Interviewer: How does a nanobody grip a surface that mixes greasy side chains with charged ones? That is the problem at this site on a bacterial SGNH hydrolase-type esterase domain-containing protein.

The target sequence: MRRSIFILASLIIISCSPLRQYQYLPEVKAWETEIQKFEQLDNKERYPAESVMFAGSSSIRLWSALKEDMAPYPVIQRGYGGAKLSDFAVYADRIFDPHKCSAIAIFIANDIVGSEKDKSPEEVLTLYKSVIKTIRKNQPETPVFWIAITPTSSRWKVWPEIQKANNLIKEYCDNSKNLYFIKTDLAFLDEDGKPINEFFRDDLLHLNADGYAVWKKIIKDELDRVLKHN

The starting nanobody: QVQLVESGGGLVQAGASLRLSCAASGSTKSILLLAMGWYRQAPGKQRELVAAIGVFSDQTNYADSVKGRFTISRDRAKNMVYLQMNSLKPEDTAVYYCNFLVLYGSGGHRSWGQGTQVTVSS

Structure prediction before any mutation:
Amino acid sequence: MRRSIFILASLIIISCSPLRQYQYLPEVKAWETEIQKFEQLDNKERYPAESVMFAGSSSIRLWSALKEDMAPYPVIQRGYGGAKLSDFAVYADRIFDPHKCSAIAIFIANDIVGSEKDKSPEEVLTLYKSVIKTIRKNQPETPVFWIAITPTSSRWKVWPEIQKANNLIKEYCDNSKNLYFIKTDLAFLDEDGKPINEFFRDDLLHLNADGYAVWKKIIKDELDRVLKHN
Amino acid sequence: QVQLVESGGGLVQAGASLRLSCAASGSTKSILLLAMGWYRQAPGKQRELVAAIGVFSDQTNYADSVKGRFTISRDRAKNMVYLQMNSLKPEDTAVYYCNFLVLYGSGGHRSWGQGTQVTVSS
């Protein structure tokens, strides 16, 4: 009797733990102001039903030419600097529920950075699955794209762990309906398998306009393939 | 196929200047040009970046050893890249290679020229 109750409680705790362990953390709550800015935009602006939403971390936020680059797709841009899946997943309903999109593209790169607080690749996948579950409540058929985390010189020491996270997400996408993996990562490696620094700003982390030219080409080709736009 | 041809190398005395040029020829079918630059290789050493310029950003990047002495520039209309090398030192002696960084299909690739010798006598 006591063993059966403990086993059941353990299963319940495990199934809920990704969001619960994060939602009250001060570093997650600190994003409230950025999410409120998104909600203000949602109240002020109207987007066409065929819009493609780009959401995630600083490379989405800093993509100043996103609208021009993705033409003729209308776009919704919801990036915030330093986004981790642990905070993004907590706010996912408030980010995605106001919109019904023709596609969603996600880039989040700050869960594995070379710090003591790095998540495992498996935790990254678990949190991404939580984001997808939230999206699917109101958008059960919408194509969702994961933009591969970029190999960078600034994070090269932990690239093997980042690559493992990308591979787990790719496998998840490949075995799921209307989930896609955009393989941008190889374009940022040279023939020797090293990061191409010419695509990055002086911090060797954030894309410059040449790096965004790579993203424009690869991401738009994949959107065209899946959405079958002329 | 893009072919890269360097020119402007030679033998000079320390303190002199040289200007390298790189011209692209041939077809650019199915490629996106992203960056242009110069690398150098001295005998027995690894090839190293000297200077690069982004096609879309115009962001320049220089090796520490050449900052303030070398200037990269380009002619957008002609797809040419230049390296102005001032205050040359014997340690600048190397074969200088032009490099175009392109996206071909889904991969980033470097196209290389044949190289031009720069020799700086003391």

Designer: It has to cover the nonpolar parts without burying charges unpaired. The structures and binding effects here are all computed, and would need confirming by experiment. Numbering runs sequentially along each chain, without an antibody scheme, and every edit is in the binder.

Interviewer: Start with K to D at position 29 in CDR1, and two CDR3 edits, G to T at position 108 and R to N at position 110.

Designer: The modelled interface improves greatly, making this the incumbent, our running best. G108 only grazed the target; T108 hydrogen-bonds to the backbone of target A187 and L189 and rests against I196 and F199, plausibly suiting threonine's hydroxyl and methyl. N110 gives up a salt bridge to target E198 and a backbone hydrogen bond to E191, while position 29 stays uninvolved. No edit can take sole credit.

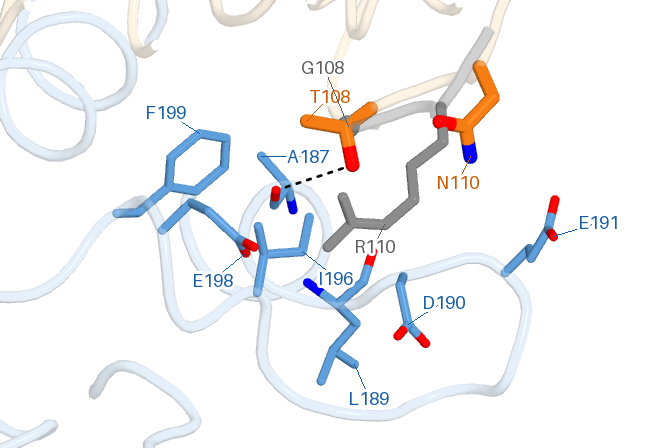
G to T at position 108 and R to N at position 110 near target A187, L189, E191 and E198, with old side chains gray, new ones orange and target residues blue. These views use one predicted model apiece and draw its polar contacts as dashes; the text goes by what most predictions agree on, which may be fewer bonds.

Interviewer: What about S to K at position 57 in CDR2, with T to F at position 108?

Designer: The calculation strongly disfavors them, and cannot place the binder reliably. S57 hydrogen-bonded to target D210, and T108 to target backbone. Both edits replace a small hydroxyl-bearing side chain with a large one, so either could be responsible.

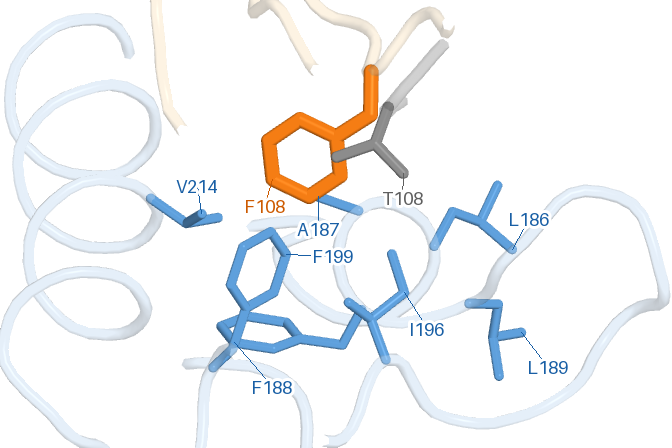
T to F at position 108, overlaid on the earlier pose, near target A187, I196 and F199.

Interviewer: And S to T at position 106, in CDR3?

Designer: That ranks better and is carried forward. The backbone hydrogen bond with target A187 remains, and threonine now reaches target I218. Its extra methyl probably supplies useful nonpolar contact.

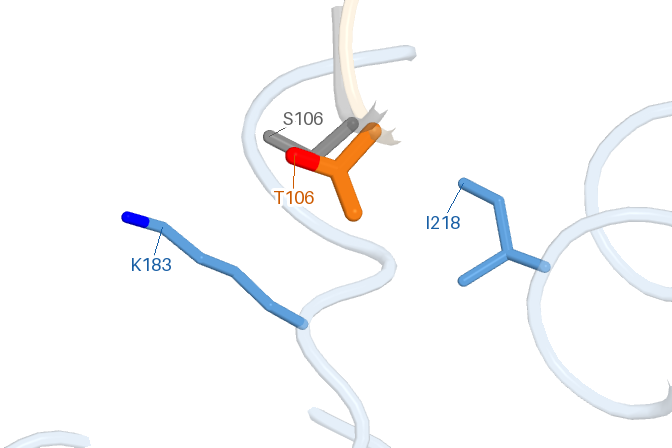
S to T at position 106, beside target K183 and I218.

Interviewer: In the same loop, V to L at position 102?

Designer: The ranking is essentially unchanged, so V102 stays. Neither residue makes lasting contact with the target, which may explain the indifference.

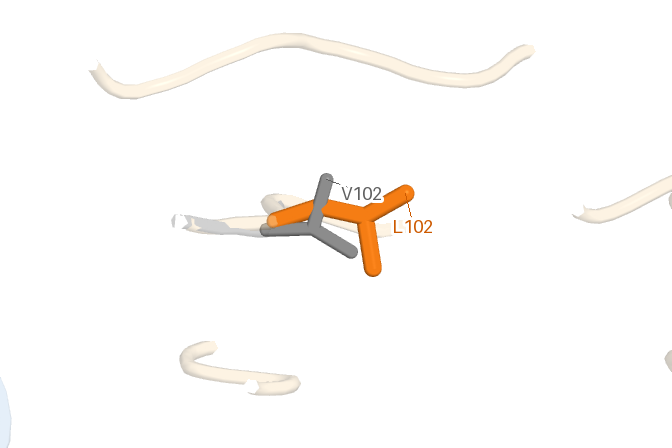
V to L at position 102, with no target residue near enough to draw.

Interviewer: Take L to N at position 34 in CDR1, L to M at position 103 in CDR3, and T to I at position 108.

Designer: This variant is predicted to bind far worse, with no dependable binding geometry. L34 lay against target F199 and V214, and L103 against V214, K217 and I218. Asparagine brings polarity to a greasy patch, methionine changes the fit, and isoleucine lacks threonine's hydroxyl. Any could contribute.

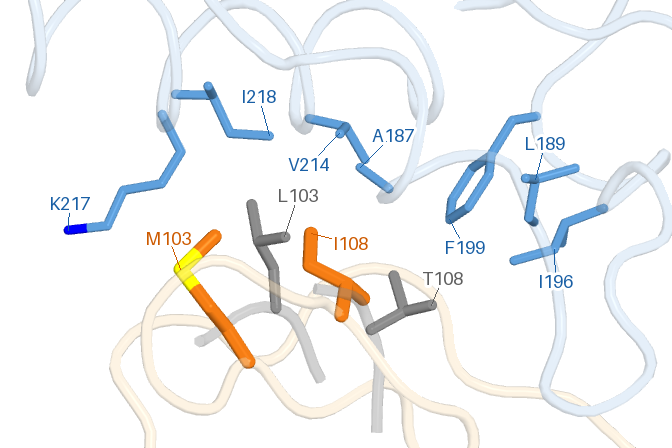
T to I at position 108 and L to M at position 103, near target A187, F199, V214 and I218.

Interviewer: How about L to M at position 34, with G to R at position 54 in CDR2?

Designer: They rank about level with the incumbent, which stands. M34 retains leucine's contacts and adds target D210. R54, replacing a marginal glycine contact, hydrogen-bonds to the backbone of target E198. But binder V55 and N110 lose their hydrogen bonds to target D210 and E191, so gains and losses may cancel.

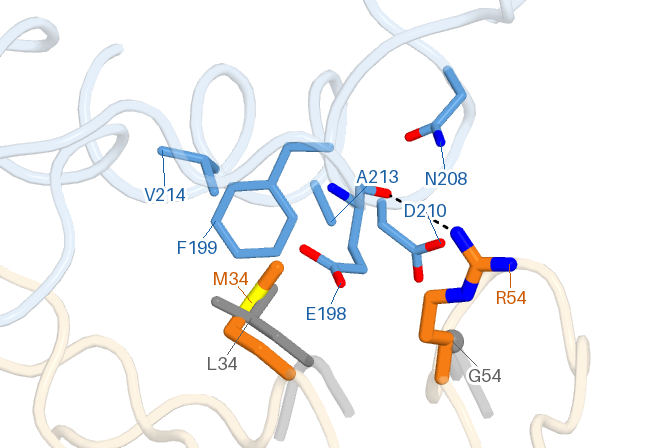
L to M at position 34 and G to R at position 54, near target E198, F199, D210 and V214.

Interviewer: Now L to Y at position 34, G to S at position 54, and N to E at position 61, also in CDR2.

Designer: The modelled interface deteriorates sharply, and the binder's placement becomes uncertain. Tyrosine may crowd leucine's spot on target F199 and V214. G54 only skimmed target D210, and N61 target E198, but a glutamate at 61 could repel that acidic neighbour. The causes cannot be separated.

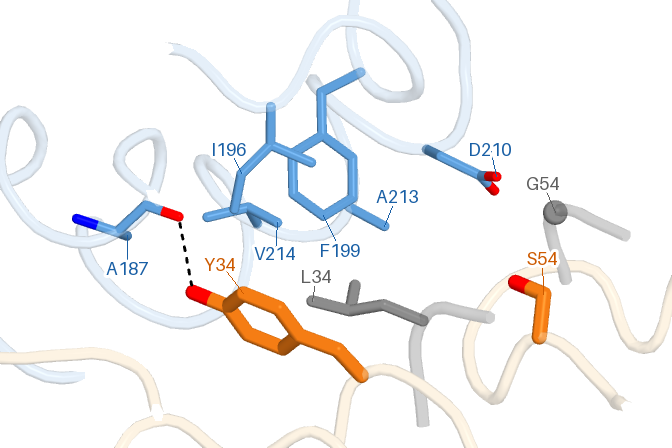
L to Y at position 34 and G to S at position 54, near target F199, D210 and V214.

Interviewer: What of A to R at position 35 in CDR1, and G to R at position 107 in CDR3?

Designer: The calculation favors the pair, giving a new incumbent. A35 had no persistent contact, whereas R35 forms a salt bridge with target E198. G107 just brushed target A187; R107 lies against L186, presumably using its aliphatic stem. Either or both could explain the gain.

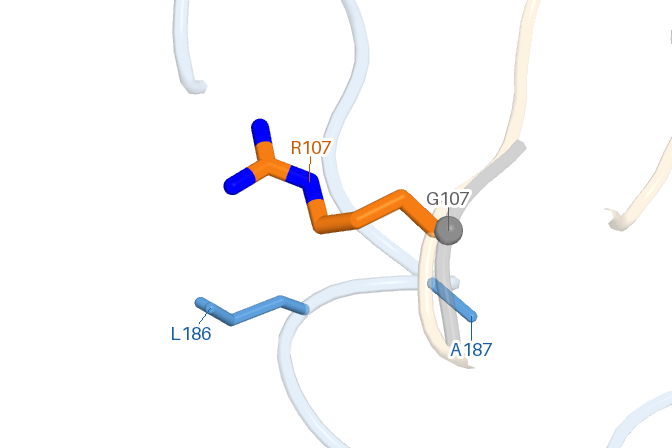
G to R at position 107, beside target L186 and A187.

Interviewer: Suppose we combine L to Y at position 34 with N to R at position 110.

Designer: That ranks far worse. Y34 keeps leucine's contacts and adds a hydrogen bond to the backbone of target A213, but binder L32 loses its contact there, and S57 its backbone bond to target D210. R110 abandons target E191 for a salt bridge with E198, while R35 loses its own. The new contacts seem to come at the expense of established ones.

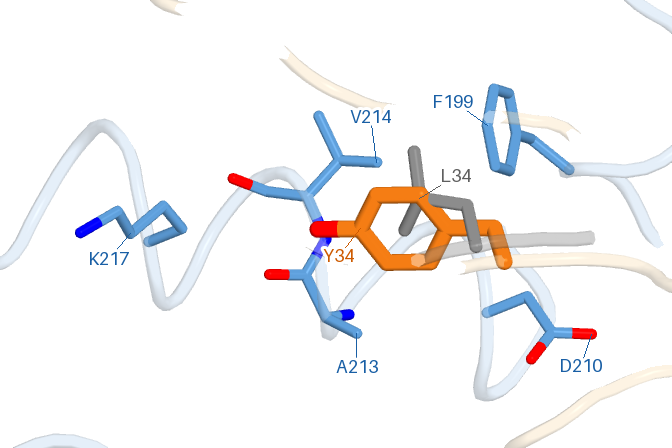
L to Y at position 34, near target F199, A213 and V214.

Interviewer: Within CDR3, L to I at position 103, G to P at position 105, and T to R at position 108?

Designer: Predicted binding is much worse, and no trustworthy arrangement emerges. Isoleucine branches differently from the leucine that fitted target V214, K217 and I218. Proline constrains the loop where glycine grazed I218, and arginine is far longer than the threonine bonded to target A187. Each is a plausible culprit.

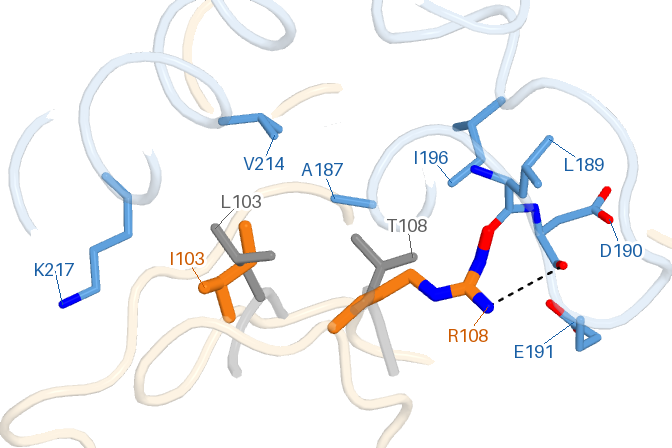
T to R at position 108 and L to I at position 103, near target A187, I196, V214 and K217.

Interviewer: What does L to H at position 32, in CDR1, do?

Designer: It ranks worse. Leucine leaned on target A213 and K217. Histidine keeps the K217 contact but swaps nonpolar contact with A213 for a hydrogen bond to its backbone. That bond may not repay the cost of taking a polar ring out of water.

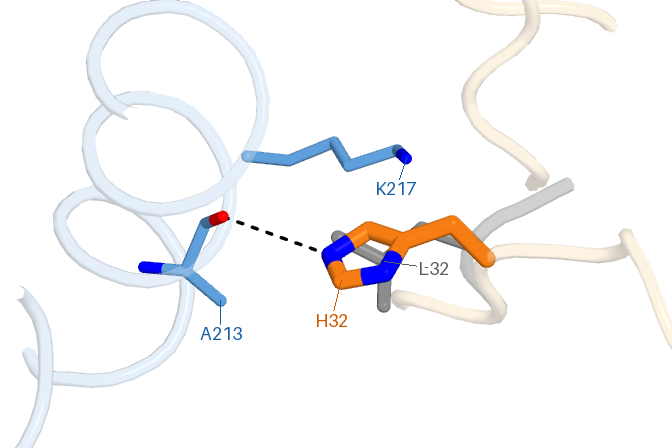
L to H at position 32, beside target A213 and K217.

Interviewer: And S to G at position 57, with L to E at position 103?

Designer: These are heavily disfavored by the calculation, leaving the binding mode unresolved. Glycine removes the hydroxyl that bonded to target D210. Glutamate puts a charge where leucine covered target V214 and I218, and nearby K217 evidently does not rescue the combination.

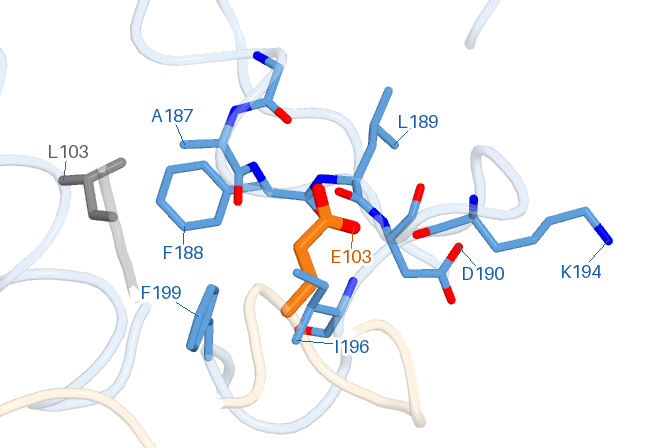
L to E at position 103, overlaid on the earlier pose, with target A187, L189, I196 and F199.

Interviewer: Consider L to N at position 32, V to K at position 55 in CDR2, and S to R at position 57.

Designer: The variant ranks far below the incumbent and finds no convincing fit. L32 provided nonpolar contact, while V55 and S57 hydrogen-bonded to target D210. Positive charges look attractive near an aspartate, but these long side chains may disrupt close backbone bonding. Asparagine's polarity could also matter.

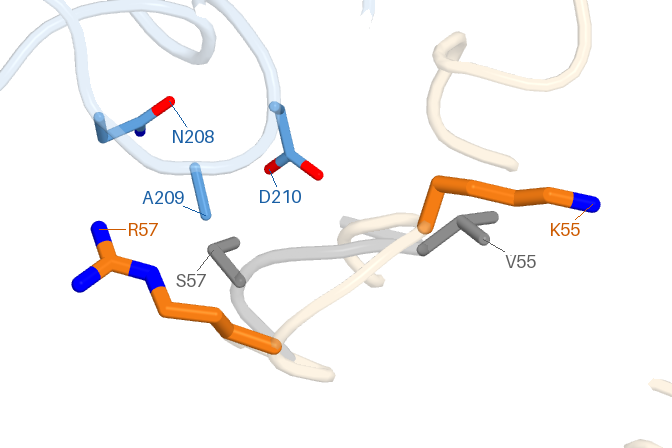
S to R at position 57 and V to K at position 55, overlaid on the earlier pose, near target N208, A209 and D210.

Interviewer: What about F to P at position 56 and Q to K at position 59, both in CDR2, plus N to R at position 110?

Designer: The calculation has no clear preference, so the incumbent stays. P56 still touches target D210 but loses phenylalanine's backbone bond there and its contacts with A209 and A213. K59 drops the hydrogen bond to target N208, and the V55 bond and R35 salt bridge also go. Perhaps compensating, R110 forms a salt bridge with target E191, and T108 bonds to target L189, though it leaves F199. So R110 is not always costly, casting more suspicion on the earlier Y34.

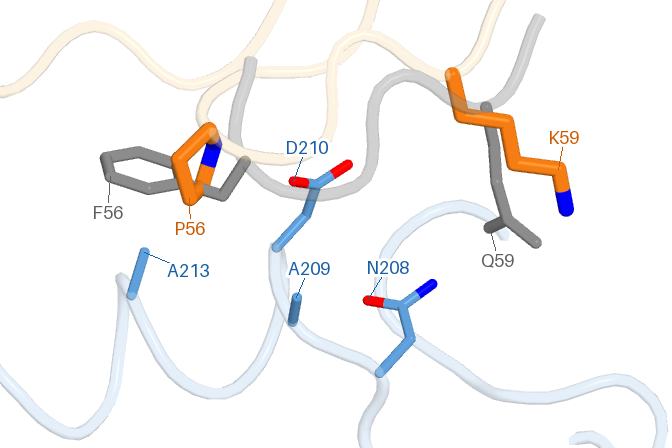
F to P at position 56 and Q to K at position 59, near target N208, A209, D210 and A213.

Interviewer: How does T to Y at position 106 fare?

Designer: Predicted binding hardly moves, and T106 is retained. Tyrosine preserves the backbone bond with target A187 and the I218 contact, and also reaches K183. The position seems to have room for a ring without profiting from it.

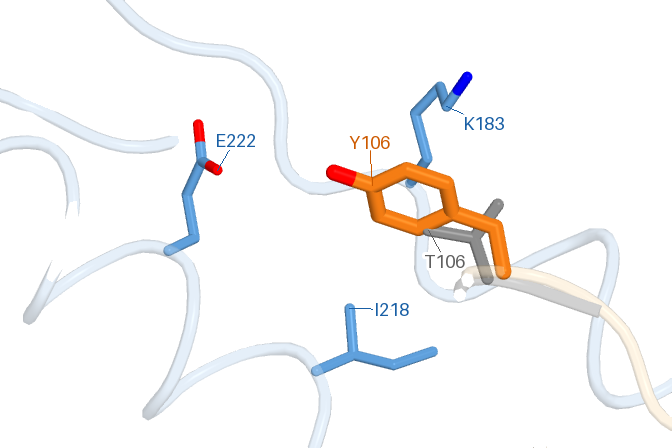
T to Y at position 106, near target K183, I218 and E222.

Interviewer: And L to V at position 32?

Designer: It ranks about the same, so L32 remains. Valine touches target K217 but no longer A213. That contact therefore looks dispensable, suggesting histidine's penalty came from its polarity or shape.

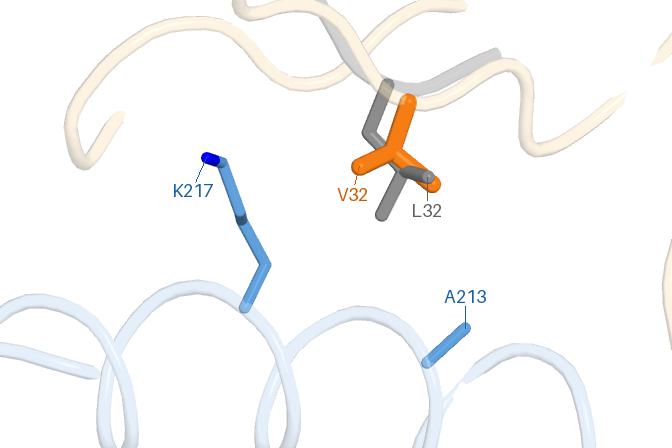
L to V at position 32, beside target A213 and K217.

Interviewer: Which design comes out best overall?

Designer: The incumbent carrying D29, R35, T106, R107, T108 and N110. It is predicted to bind far better than the start, with a confidently modelled interface.

Its sequence: QVQLVESGGGLVQAGASLRLSCAASGSTDSILLLRMGWYRQAPGKQRELVAAIGVFSDQTNYADSVKGRFTISRDRAKNMVYLQMNSLKPEDTAVYYCNFLVLYGTRTHNSWGQGTQVTVSS

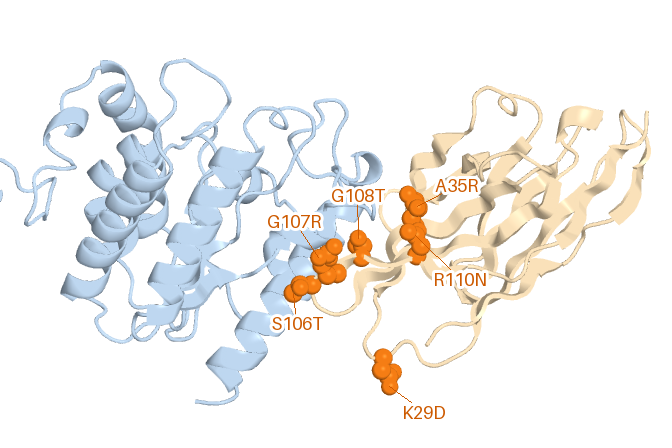
The final complex, with the target pale blue, the binder pale orange and side chains differing from the start as orange spheres.

Interviewer: So what does this target want from a binder?

Designer: The predictions favor aliphatic side chains over its nonpolar patch: binder L34, L101 and L103 covering target I196, F199, V214 and I218, with leucine or valine at binder position 32. They favor backbone hydrogen bonds from binder T106 and T108 to target A187, with a side chain at 106 that reaches I218. Among the target's acids, D210 is held by the binder's CDR2 backbone and small S57, E198 by R35, and E191 by N110.

They argue against histidine at 32 and, less surely because those edits came in groups, against tyrosine at 34, polar residues at 34 or 103, and replacing S57 or T108. Extra contacts alone are not enough, especially when existing ones are lost along the way.